Biochemist: What surface of the target does this binder cover?

Structural biologist: The target is a pyridoxamine 5'-phosphate oxidase family protein from Furfurilactobacillus. Our antibody Fv covers several strands, an acidic loop and neighbouring helices. All structures and binding effects here are computed, so however believable, they remain unmeasured.

Biochemist: The target sequence is: MLKTIKVAEKMLESATVFQVSTIDSLGFPNITALTPLKMDRSLDTIFFYTKHNSATVKNLSNTTNAAIYCFNEDAHTSLMLKGHFLIINPQELDSSWTDYLNGFQKSLNYIDPAILRFTSLAVKVRESGKVSYSDLQD

The starting Fv is: VH: EVQLQQSGAELVKAGASVKLSCPASGLLSFAPYMHWVKQRPEQGLEWIGRIDPVFGLQKFDPKFQGKATITADTSSNTAYLQLSSLTSEDTAVYYCARTSFIYLAYWGQGTTLTVSS VL: DIQMTQSSSSFSVSLGDRVTITCKATEDGEIIFAWYQQKPGSAPRLLISGVSRLQTGVPSRFSGSGSGKDYTLSITSLQTEDVATYYCQQNYLFLTTFGGGTKLEIK

This is the structural model for those sequences.
């Protein structure tokens, strides 16, 4: 458990993009790339930048169940978090919310931006050919 | 403008339980994490725990596991802190706080709890 | 358990001083960090989110820095309204921990 959390933390810190899975209205997984906000990250809670008019946001009206994933090819490590997304209008979080965008995110110039808050329920890590899984519920 | 208006001061006998409330106004369409923080007289801040009110997910400092229960009512935008088996160690000011992102950006005025023998 | 150690429980300071408050964490992994100001009789106020992001309305004489286990809050040219107790906060995993606090007192 402690080693799994340590590996997960390292991957979380180093990842610049995550593959994000949501479930569409037909029950199929949808996978896209999302970038986390420029801020501290936690295995417990991670914030992502997107737009309201996206398949990811539309799918969340069906179910909030989701997964996020990243992989380090050189280290042969992977991190998956299973949990829920909450869709947030950015103005409801912090009046200075644009300070939490990196240069790439600012360049997207979304007309109707959205923040996704991911709350983790479980973590799965692959390291050295071994897979570890932990529930993050107390 | 976000305002957290905590319930008024409480005087409670040792061994009893108390439930403190933290209604919020000025938040429109989502419920951020709701935190509770303890501060004994002339002491520092102690984090008790938090709730994700949308999904009902709680986290506690181990020192408060079994002592504290945190609940929320999203329809009234209110968080609650229940403390059980009160002792003199529970005499403190209790703050509720809400996040902007993951940082405790909005704080209530505090509720003073006094536990009498 | 994660612990936060602040450099001193109190400082005697003069108006106009440069004041430096340090905070040391026991872990340097997953870090969510913040600084809070608390004036007597009042609730804490978020000053700095993350390592160095000043909150709206916080004067530019405040600054934050740090990495790993060591973090610093600085006040250049102390003002009367800066007399308060300052707390650091670190989250590690899903636990939130406050430092013990540093009280500034005018000489």
């Amino acid at each position: 458990m402690l080693k799994t959390i340590k590996v997960a933390e390292k991957m979380l810190e180093s990842a610049t993009v995550f593959q994000v899975s949501t479930i569409d209205s037909l029950g199929f997984p949808n996978i896209t790339a999302l970038t986390p906000l420029k801020m501290d990250r936690s295995l417990d809670t991670i914030f992502f930048y997107t737009k309201h008019n996206s398949a990811t946001v539309k799918n969340l009206s069906n179910t909030t169940n989701a997964a996020i994933y990243c992989f380090n090819e050189d280290a042969h490590t992977s991190l998956m978090l299973k949990g829920h997304f909450l869709i947030i209008n950015p103005q409801e979080l912090d009046s200075s919310w644009t300070d939490y965008l990196n240069g790439f995110q600012k360049s997207l110039n979304y007309i109707d931006p959205a923040i996704l808050r991911f709350t983790s329920l479980a973590v799965k890590v692959r390291e050295s050919g071994k897979v570890s899984y932990s529930d993050l519920q107390d | 403008e976000v305002q957290l208006q905590q319930s008024g001061a409480e005087l409670v006998k040792a061994g009893a339980s108390v439930k403190l409330s933290c209604p919020a106004s000025g938040l429109l369409s989502f419920a951020p994490y709701m935190h509770w923080v303890k501060q004994r007289p002339e002491q520092g801040l102690e984090w008790i725990g938090r709730i994700d009110p949308v999904f009902g997910l709680q986290k506690f400092d181990p020192k408060f596991q079994g002592k504290a229960t945190i609940t929320a009512d999203t329809s009234s935008n209110t968080a609650y802190l229940q403390l059980s088996s009160l002792t003199s160690e529970d005499t403190a000011v209790y703050y509720c706080a809400r996040t902007s992102f993951i940082y405790l950006a909005y704080w209530g005025q505090g509720t003073t709890l006094t536990v009498s023998s | 358990d994660i612990q936060m150690t602040q450099s001193s429980s109190s400082f005697s300071v003069s108006l106009g001083d440069r004041v430096t408050i340090t905070c040391k964490a026991t872990e340097d992994g997953e870090i969510i960090f913040a600084w809070y100001q608390q004036k007597p009789g009042s609730a804490p106020r978020l000053l700095i989110s993350g390592v160095s992001r000043l909150q709206t309305g916080v004067p530019s004489r405040f600054s934050g820095s740090g990495s790993g286990k060591d973090y610093t809050l600085s006040i250049t040219s102390l003002q009367t309204e800066d007399v308060a107790t300052y707390y650091c906060q670190q989250n590690y995993l899903f636990l939130t921990t406050f430092g013990g606090g540093t009280k500034l007192e005018i000489k």

Numbering is sequential along each chain. Binder residues are marked heavy or light; all others are the target's. Each round edits the parent, the best design so far.

We begin with heavy P32D/S100R/F101D. Heavy P32 grazes R117, heavy S100 hydrogen-bonds to D94 and the L93 backbone, and heavy F101 packs against L37, M39, F47, L93, D94 and Y100. What happens?

Structural biologist: Computed binding goes down sharply, and the pose shifts. The arginine pairs with D94, but heavy D101 keeps only M39 and adds a backbone hydrogen bond to D40. Replacing a ring with charge in this hydrophobic patch is probably costly.

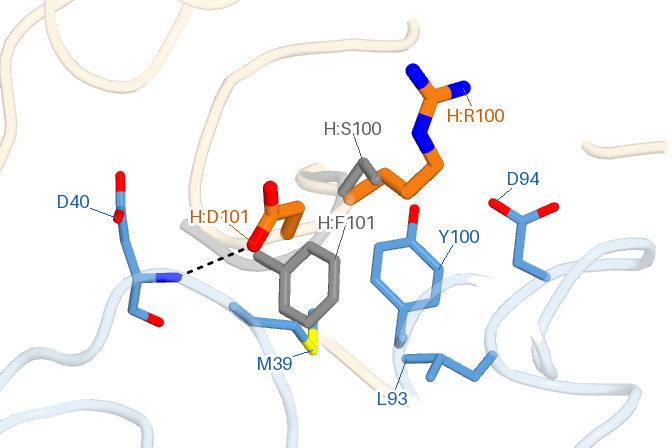
Heavy F101D/S100R near target M39, D40 and D94, with old side chains gray, new ones orange and target residues blue. In every panel, a dashed line is a polar contact in that particular model; the discussion ignores those that don't recur across predictions.

Biochemist: And heavy D52S/L57E? The aspartate forms a salt bridge with R117, and the leucine rests on L121.

Structural biologist: The modelled interface deteriorates badly, leaving no reliable pose. Removing a charge partner and putting glutamate beside a leucine could both contribute.

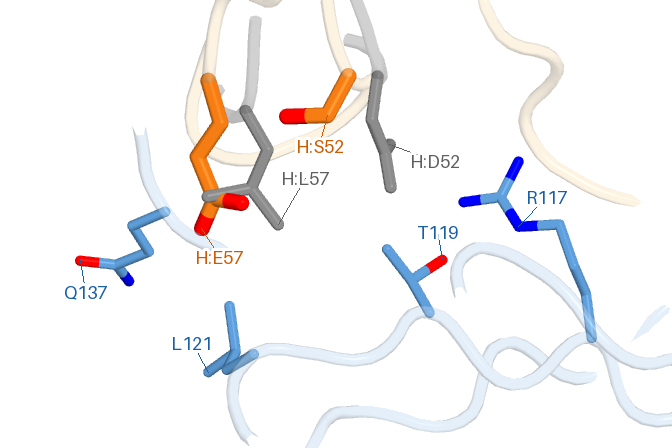
Heavy D52S/L57E laid onto the parent's pose, near target R117 and L121.

Biochemist: Next, heavy A31I/F55I with light F33E. Heavy A31 brushes L86 and R117, heavy F55 lies against T64 and H84, and light F33's backbone hydrogen-bonds to D40.

Structural biologist: Computed binding goes far down. The binder has no dependable placement, so contacts cannot tell us which edit is responsible.

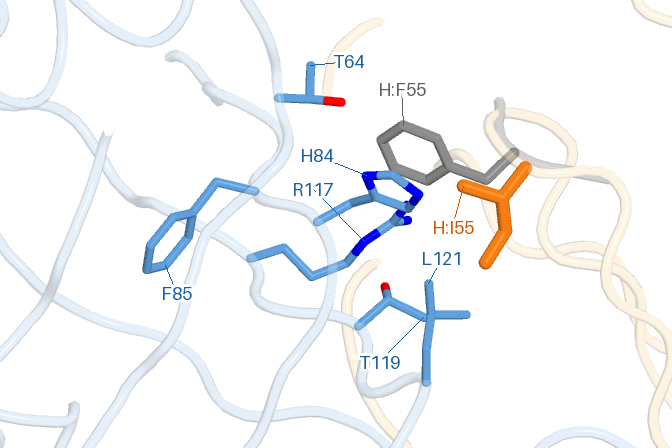
Heavy F55I laid onto the parent's pose, near target T64 and H84.

Biochemist: What about heavy F30W with light G50A? The phenylalanine contacts L86, I88, E92 and L93; the glycine skims D40.

Structural biologist: The modelled interface deteriorates. Tryptophan keeps only L93, while alanine still just skims D40. The larger ring may fit poorly, though its effect is not isolated.

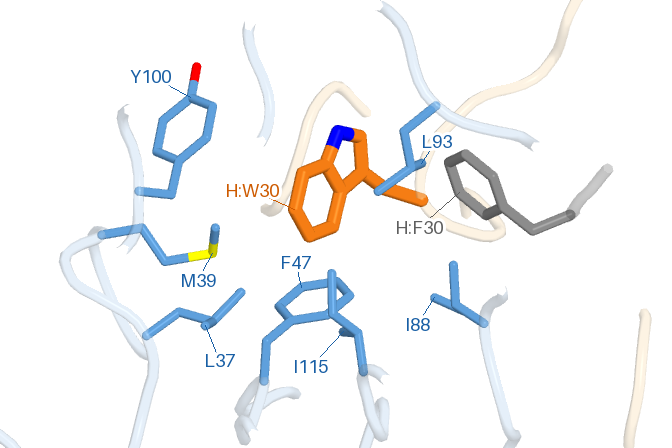
Heavy F30W near target I88 and L93, with the parent laid onto the new pose.

Biochemist: Heavy F30D/P32N changes that phenylalanine again, plus the proline grazing R117. How does it fare?

Structural biologist: Computed binding goes down steeply. The pose moves, the aspartate hardly reaches L86, and the asparagine only grazes R117. Lost hydrophobic packing, with an acid introduced near E92, is a plausible cause.

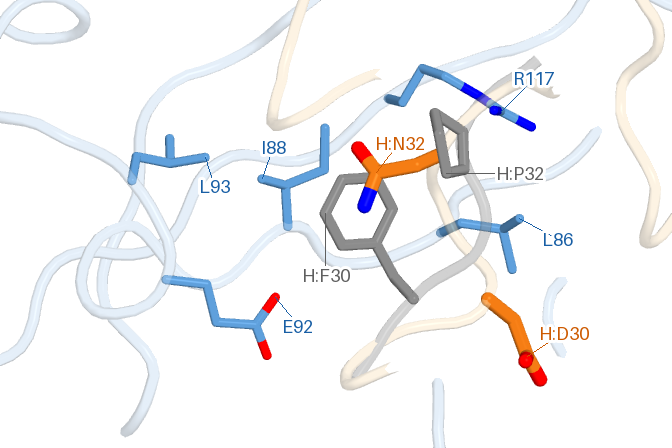
Heavy F30D/P32N near target L86, E92 and R117.

Biochemist: Now heavy Y103R/Y106L with light I32A. Heavy Y103 packs on M39 and hydrogen-bonds to D40, heavy Y106 brushes L93, and light I32 covers D40, R41 and S42.

Structural biologist: The modelled interface deteriorates greatly. Arginine makes a salt bridge with D40, but the other two positions lose contact, and heavy I102 leaves T45 and F47. One charge pair apparently cannot replace that packing.

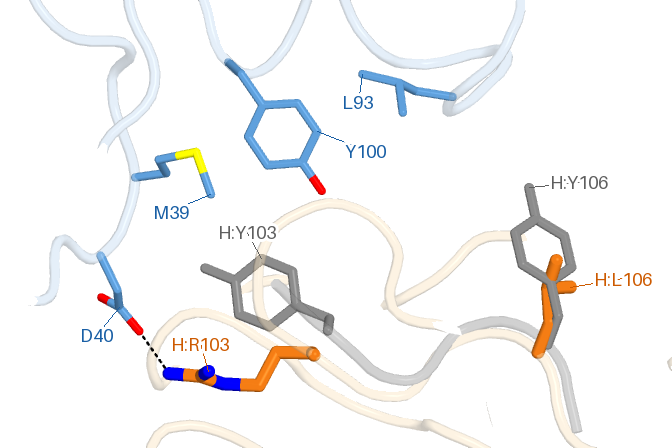
Heavy Y103R/Y106L near target M39, D40 and L93.

Biochemist: And heavy S29D with light G29V/L95P? The serine hydrogen-bonds to E92, the glycine grazes E9, and the leucine has no lasting contact.

Structural biologist: Computed binding goes down heavily, with no trustworthy pose. Aspartate might repel E92, or the glycine and proline changes might distort the light-chain loops.

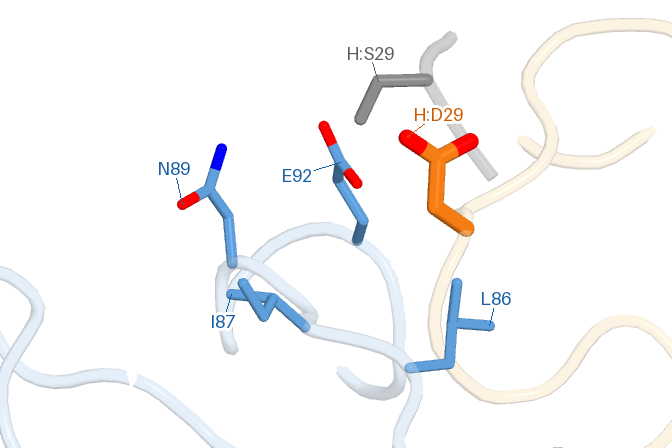
Heavy S29D laid onto the parent's pose, near target N89 and E92.

Biochemist: Take heavy V54Y/K59Y/I102K. The valine touches L86, the lysine hydrogen-bonds to the L136 backbone, and the isoleucine contacts M39, D40, T45 and F47.

Structural biologist: Computed binding stays about level. In a shifted pose, heavy Y54 keeps L86, heavy Y59 only brushes L136, and heavy K102 pairs with D44. Gains and losses may cancel, and the parent stays.

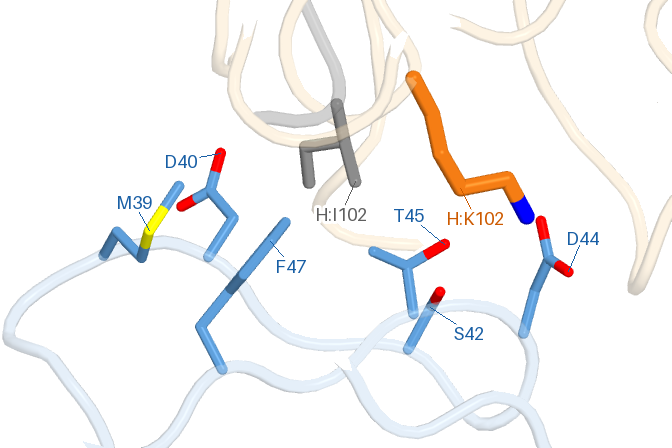
Heavy I102K near target D40, D44 and F47.

Biochemist: What of heavy L28I with light G50K/T56S? The old residues lightly touch E92, D40 and the S95–S96 pair, respectively.

Structural biologist: The modelled interface deteriorates. Lysine bridges to D40, but the other two lose contact and the pose shifts, taking heavy Y33's packing off T45 and R117. That rearrangement may outweigh the bridge.

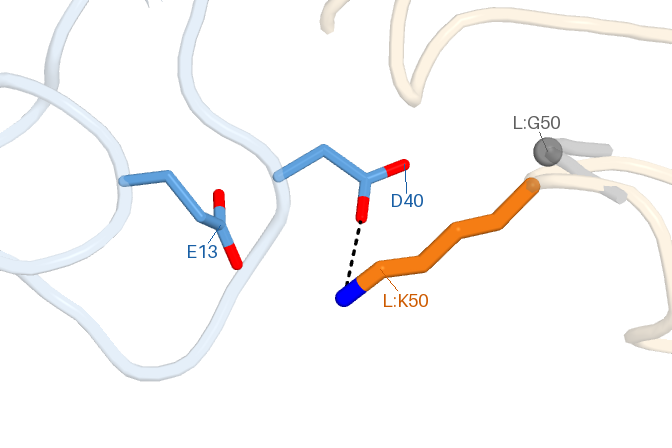
Light G50K near target E13 and D40, with the parent laid onto the new pose.

Biochemist: Then heavy F30S/F55Y/Y103E. These residues contact the patch around I88, the T64–H84 pair, and M39 and D40, respectively.

Structural biologist: Down goes computed binding, by a wide margin. Serine barely reaches E92, tyrosine lies on H84 and T119, and glutamate hydrogen-bonds to Y100. The pose moves and heavy R50 loses its D44 salt bridge. Removing two aromatic rings probably contributes.

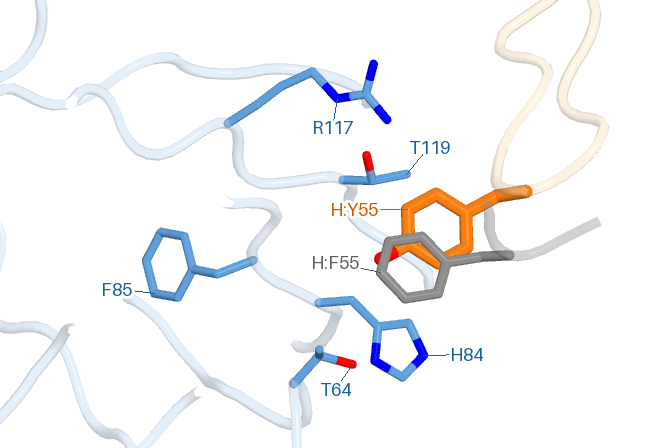
Heavy F55Y near target T64, H84 and T119.

Biochemist: How about heavy Y33H/D52E with light E30D? The tyrosine hydrogen-bonds to T45 and T119 and packs against T45 and R117. Heavy D52 pairs with R117; light E30 has no stable contact.

Structural biologist: The modelled interface deteriorates severely, and no convincing pose emerges. Both replacements of heavy D52 accompany this result, hinting that length matters as well as charge, though neither is tested alone.

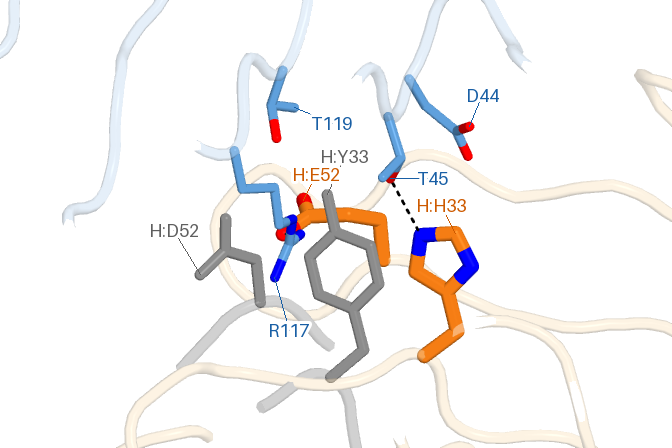
Heavy Y33H/D52E near target T45, R117 and T119.

Biochemist: And light F33V/G50I? Both sit by D40, the first with that backbone hydrogen bond.

Structural biologist: Computed binding goes down a long way. Valine loses contact, and isoleucine merely grazes D40. Every variant replacing light G50 fares worse, so space or backbone flexibility may matter there.

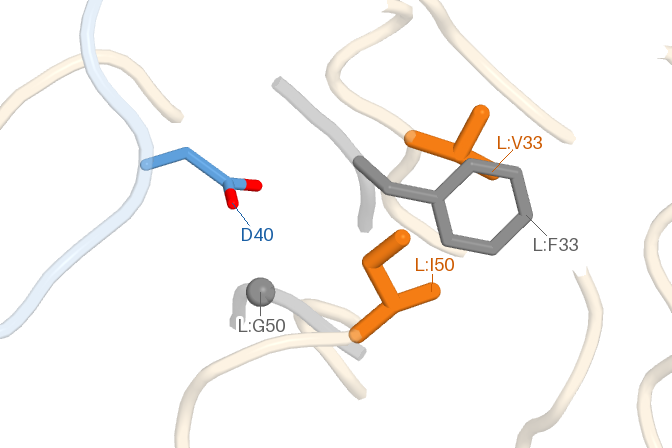
Light F33V/G50I near target D40.

Biochemist: Next is heavy P32F with light V51A/R53K. The proline grazes R117, and the valine has no steady contact. The arginine packs on Y100 and hydrogen-bonds to the K38 and D99 backbones.

Structural biologist: The modelled interface improves, and this becomes the parent. Heavy F32 packs against F47, I88 and L93. Light K53 keeps Y100 and forms a salt bridge with D99, while light A51 makes no contact. The ring plausibly fills hydrophobic space that proline, aspartate and asparagine cannot, but the edits share the credit.

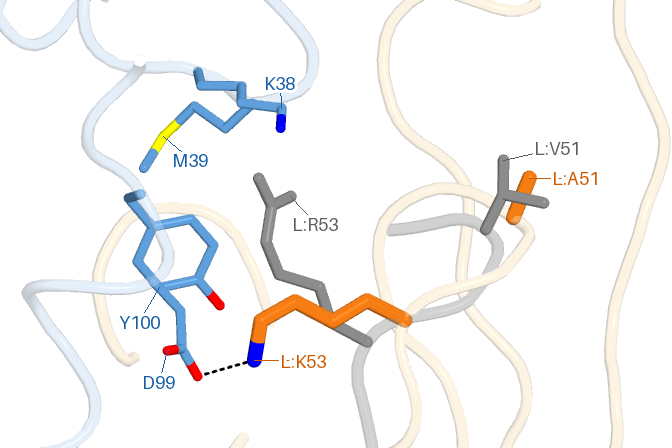
Light V51A/R53K near target K38, D99 and Y100.

Biochemist: On that parent, heavy F101M with light F33K? Heavy F101 now contacts L37, M39, F47, L93, W97, Y100 and I115; light F33 still bonds to D40.

Structural biologist: Computed binding is essentially unchanged, so the parent stands. Methionine retains L37, M39, F47 and Y100, suggesting that another sizeable hydrophobic side chain can serve. Lysine only brushes D40, so that backbone bond seems dispensable here.

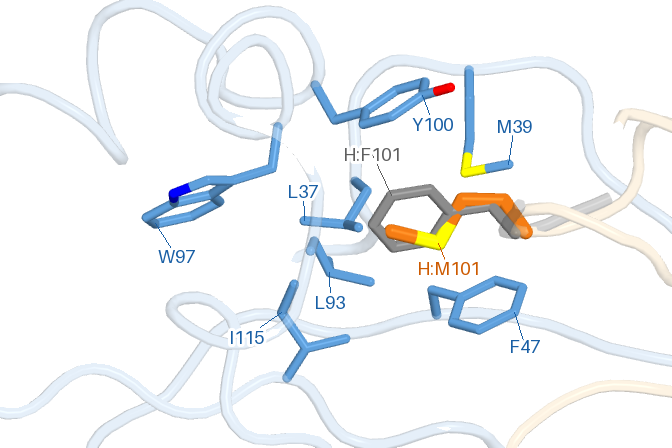
Heavy F101M near target L37, M39, F47 and Y100.

Biochemist: And heavy L28I with light Y92I? The leucine now packs against E92 and L93, while the tyrosine grazes L2 and K6.

Structural biologist: The modelled interface holds roughly steady, and we keep the parent. Neither isoleucine maintains contact, so these edge interactions probably contribute little.

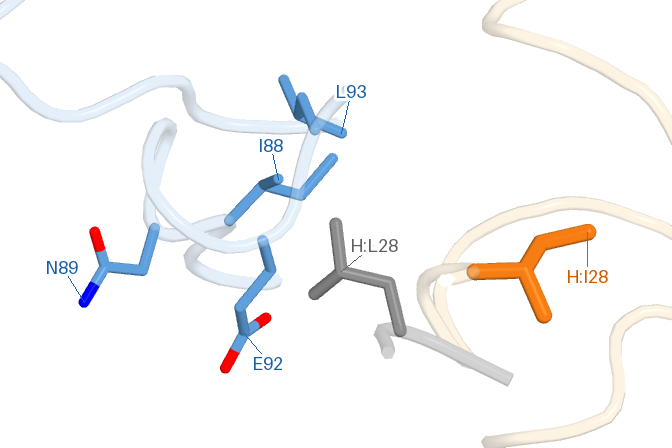
Heavy L28I near target E92 and L93.

Biochemist: What about heavy Y33F with light I31R? The tyrosine still packs on T45 and R117 and hydrogen-bonds to T45 and T119. The isoleucine skims D40 and R41.

Structural biologist: Computed binding goes up, and both edits are kept. Phenylalanine packs against T45, R117 and T119, so the hydroxyl appears unnecessary. Light R31 gains a salt bridge with E13, despite lying near the like-charged R41. Either edit could supply the gain.

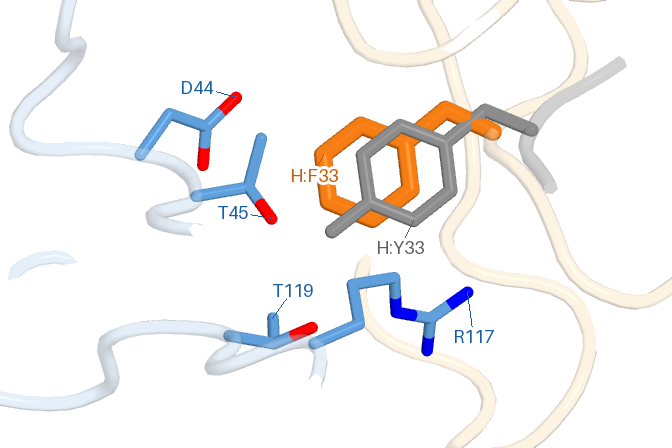
Heavy Y33F near target T45, R117 and T119.

Biochemist: Which design is best overall?

Structural biologist: The one carrying heavy P32F/Y33F and light I31R/V51A/R53K. Its computed binding is far above the start's, and its interface is confidently predicted.

Its sequence is: VH: EVQLQQSGAELVKAGASVKLSCPASGLLSFAFFMHWVKQRPEQGLEWIGRIDPVFGLQKFDPKFQGKATITADTSSNTAYLQLSSLTSEDTAVYYCARTSFIYLAYWGQGTTLTVSS VL: DIQMTQSSSSFSVSLGDRVTITCKATEDGERIFAWYQQKPGSAPRLLISGASKLQTGVPSRFSGSGSGKDYTLSITSLQTEDVATYYCQQNYLFLTTFGGGTKLEIK

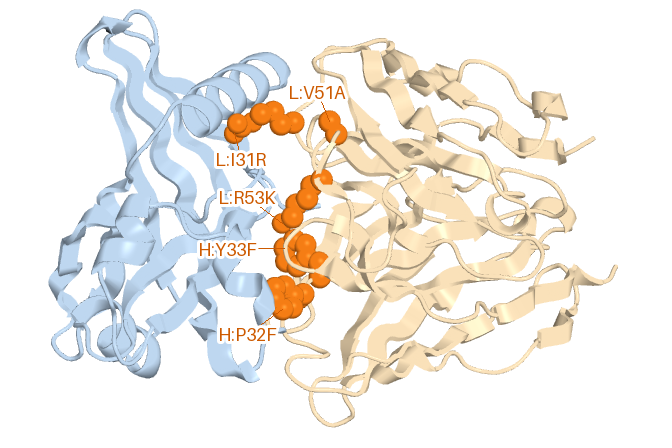
The final complex, with the target pale blue, the binder pale orange and side chains differing from the start as orange spheres.

Biochemist: So what does this target want from a binder?

Structural biologist: The predictions favor hydrophobic packing bordered by well-placed charges. Heavy 32 suits phenylalanine against F47, I88 and L93, and heavy 101 takes phenylalanine or methionine against L37, M39, F47 and Y100. Rings at heavy 33 and 55 cover the strands around T119 and H84, with heavy L57 on L121. Around these, heavy D52 pairs with R117, heavy R50 with D44 and light R31 with E13.

The predictions lean against acids at heavy 30, 32 or 101, replacing heavy F30, D52 or Y103, enlarging light G50, and trading broad packing for a salt bridge to D40. Since the edits come in groups, each of these preferences is an inference.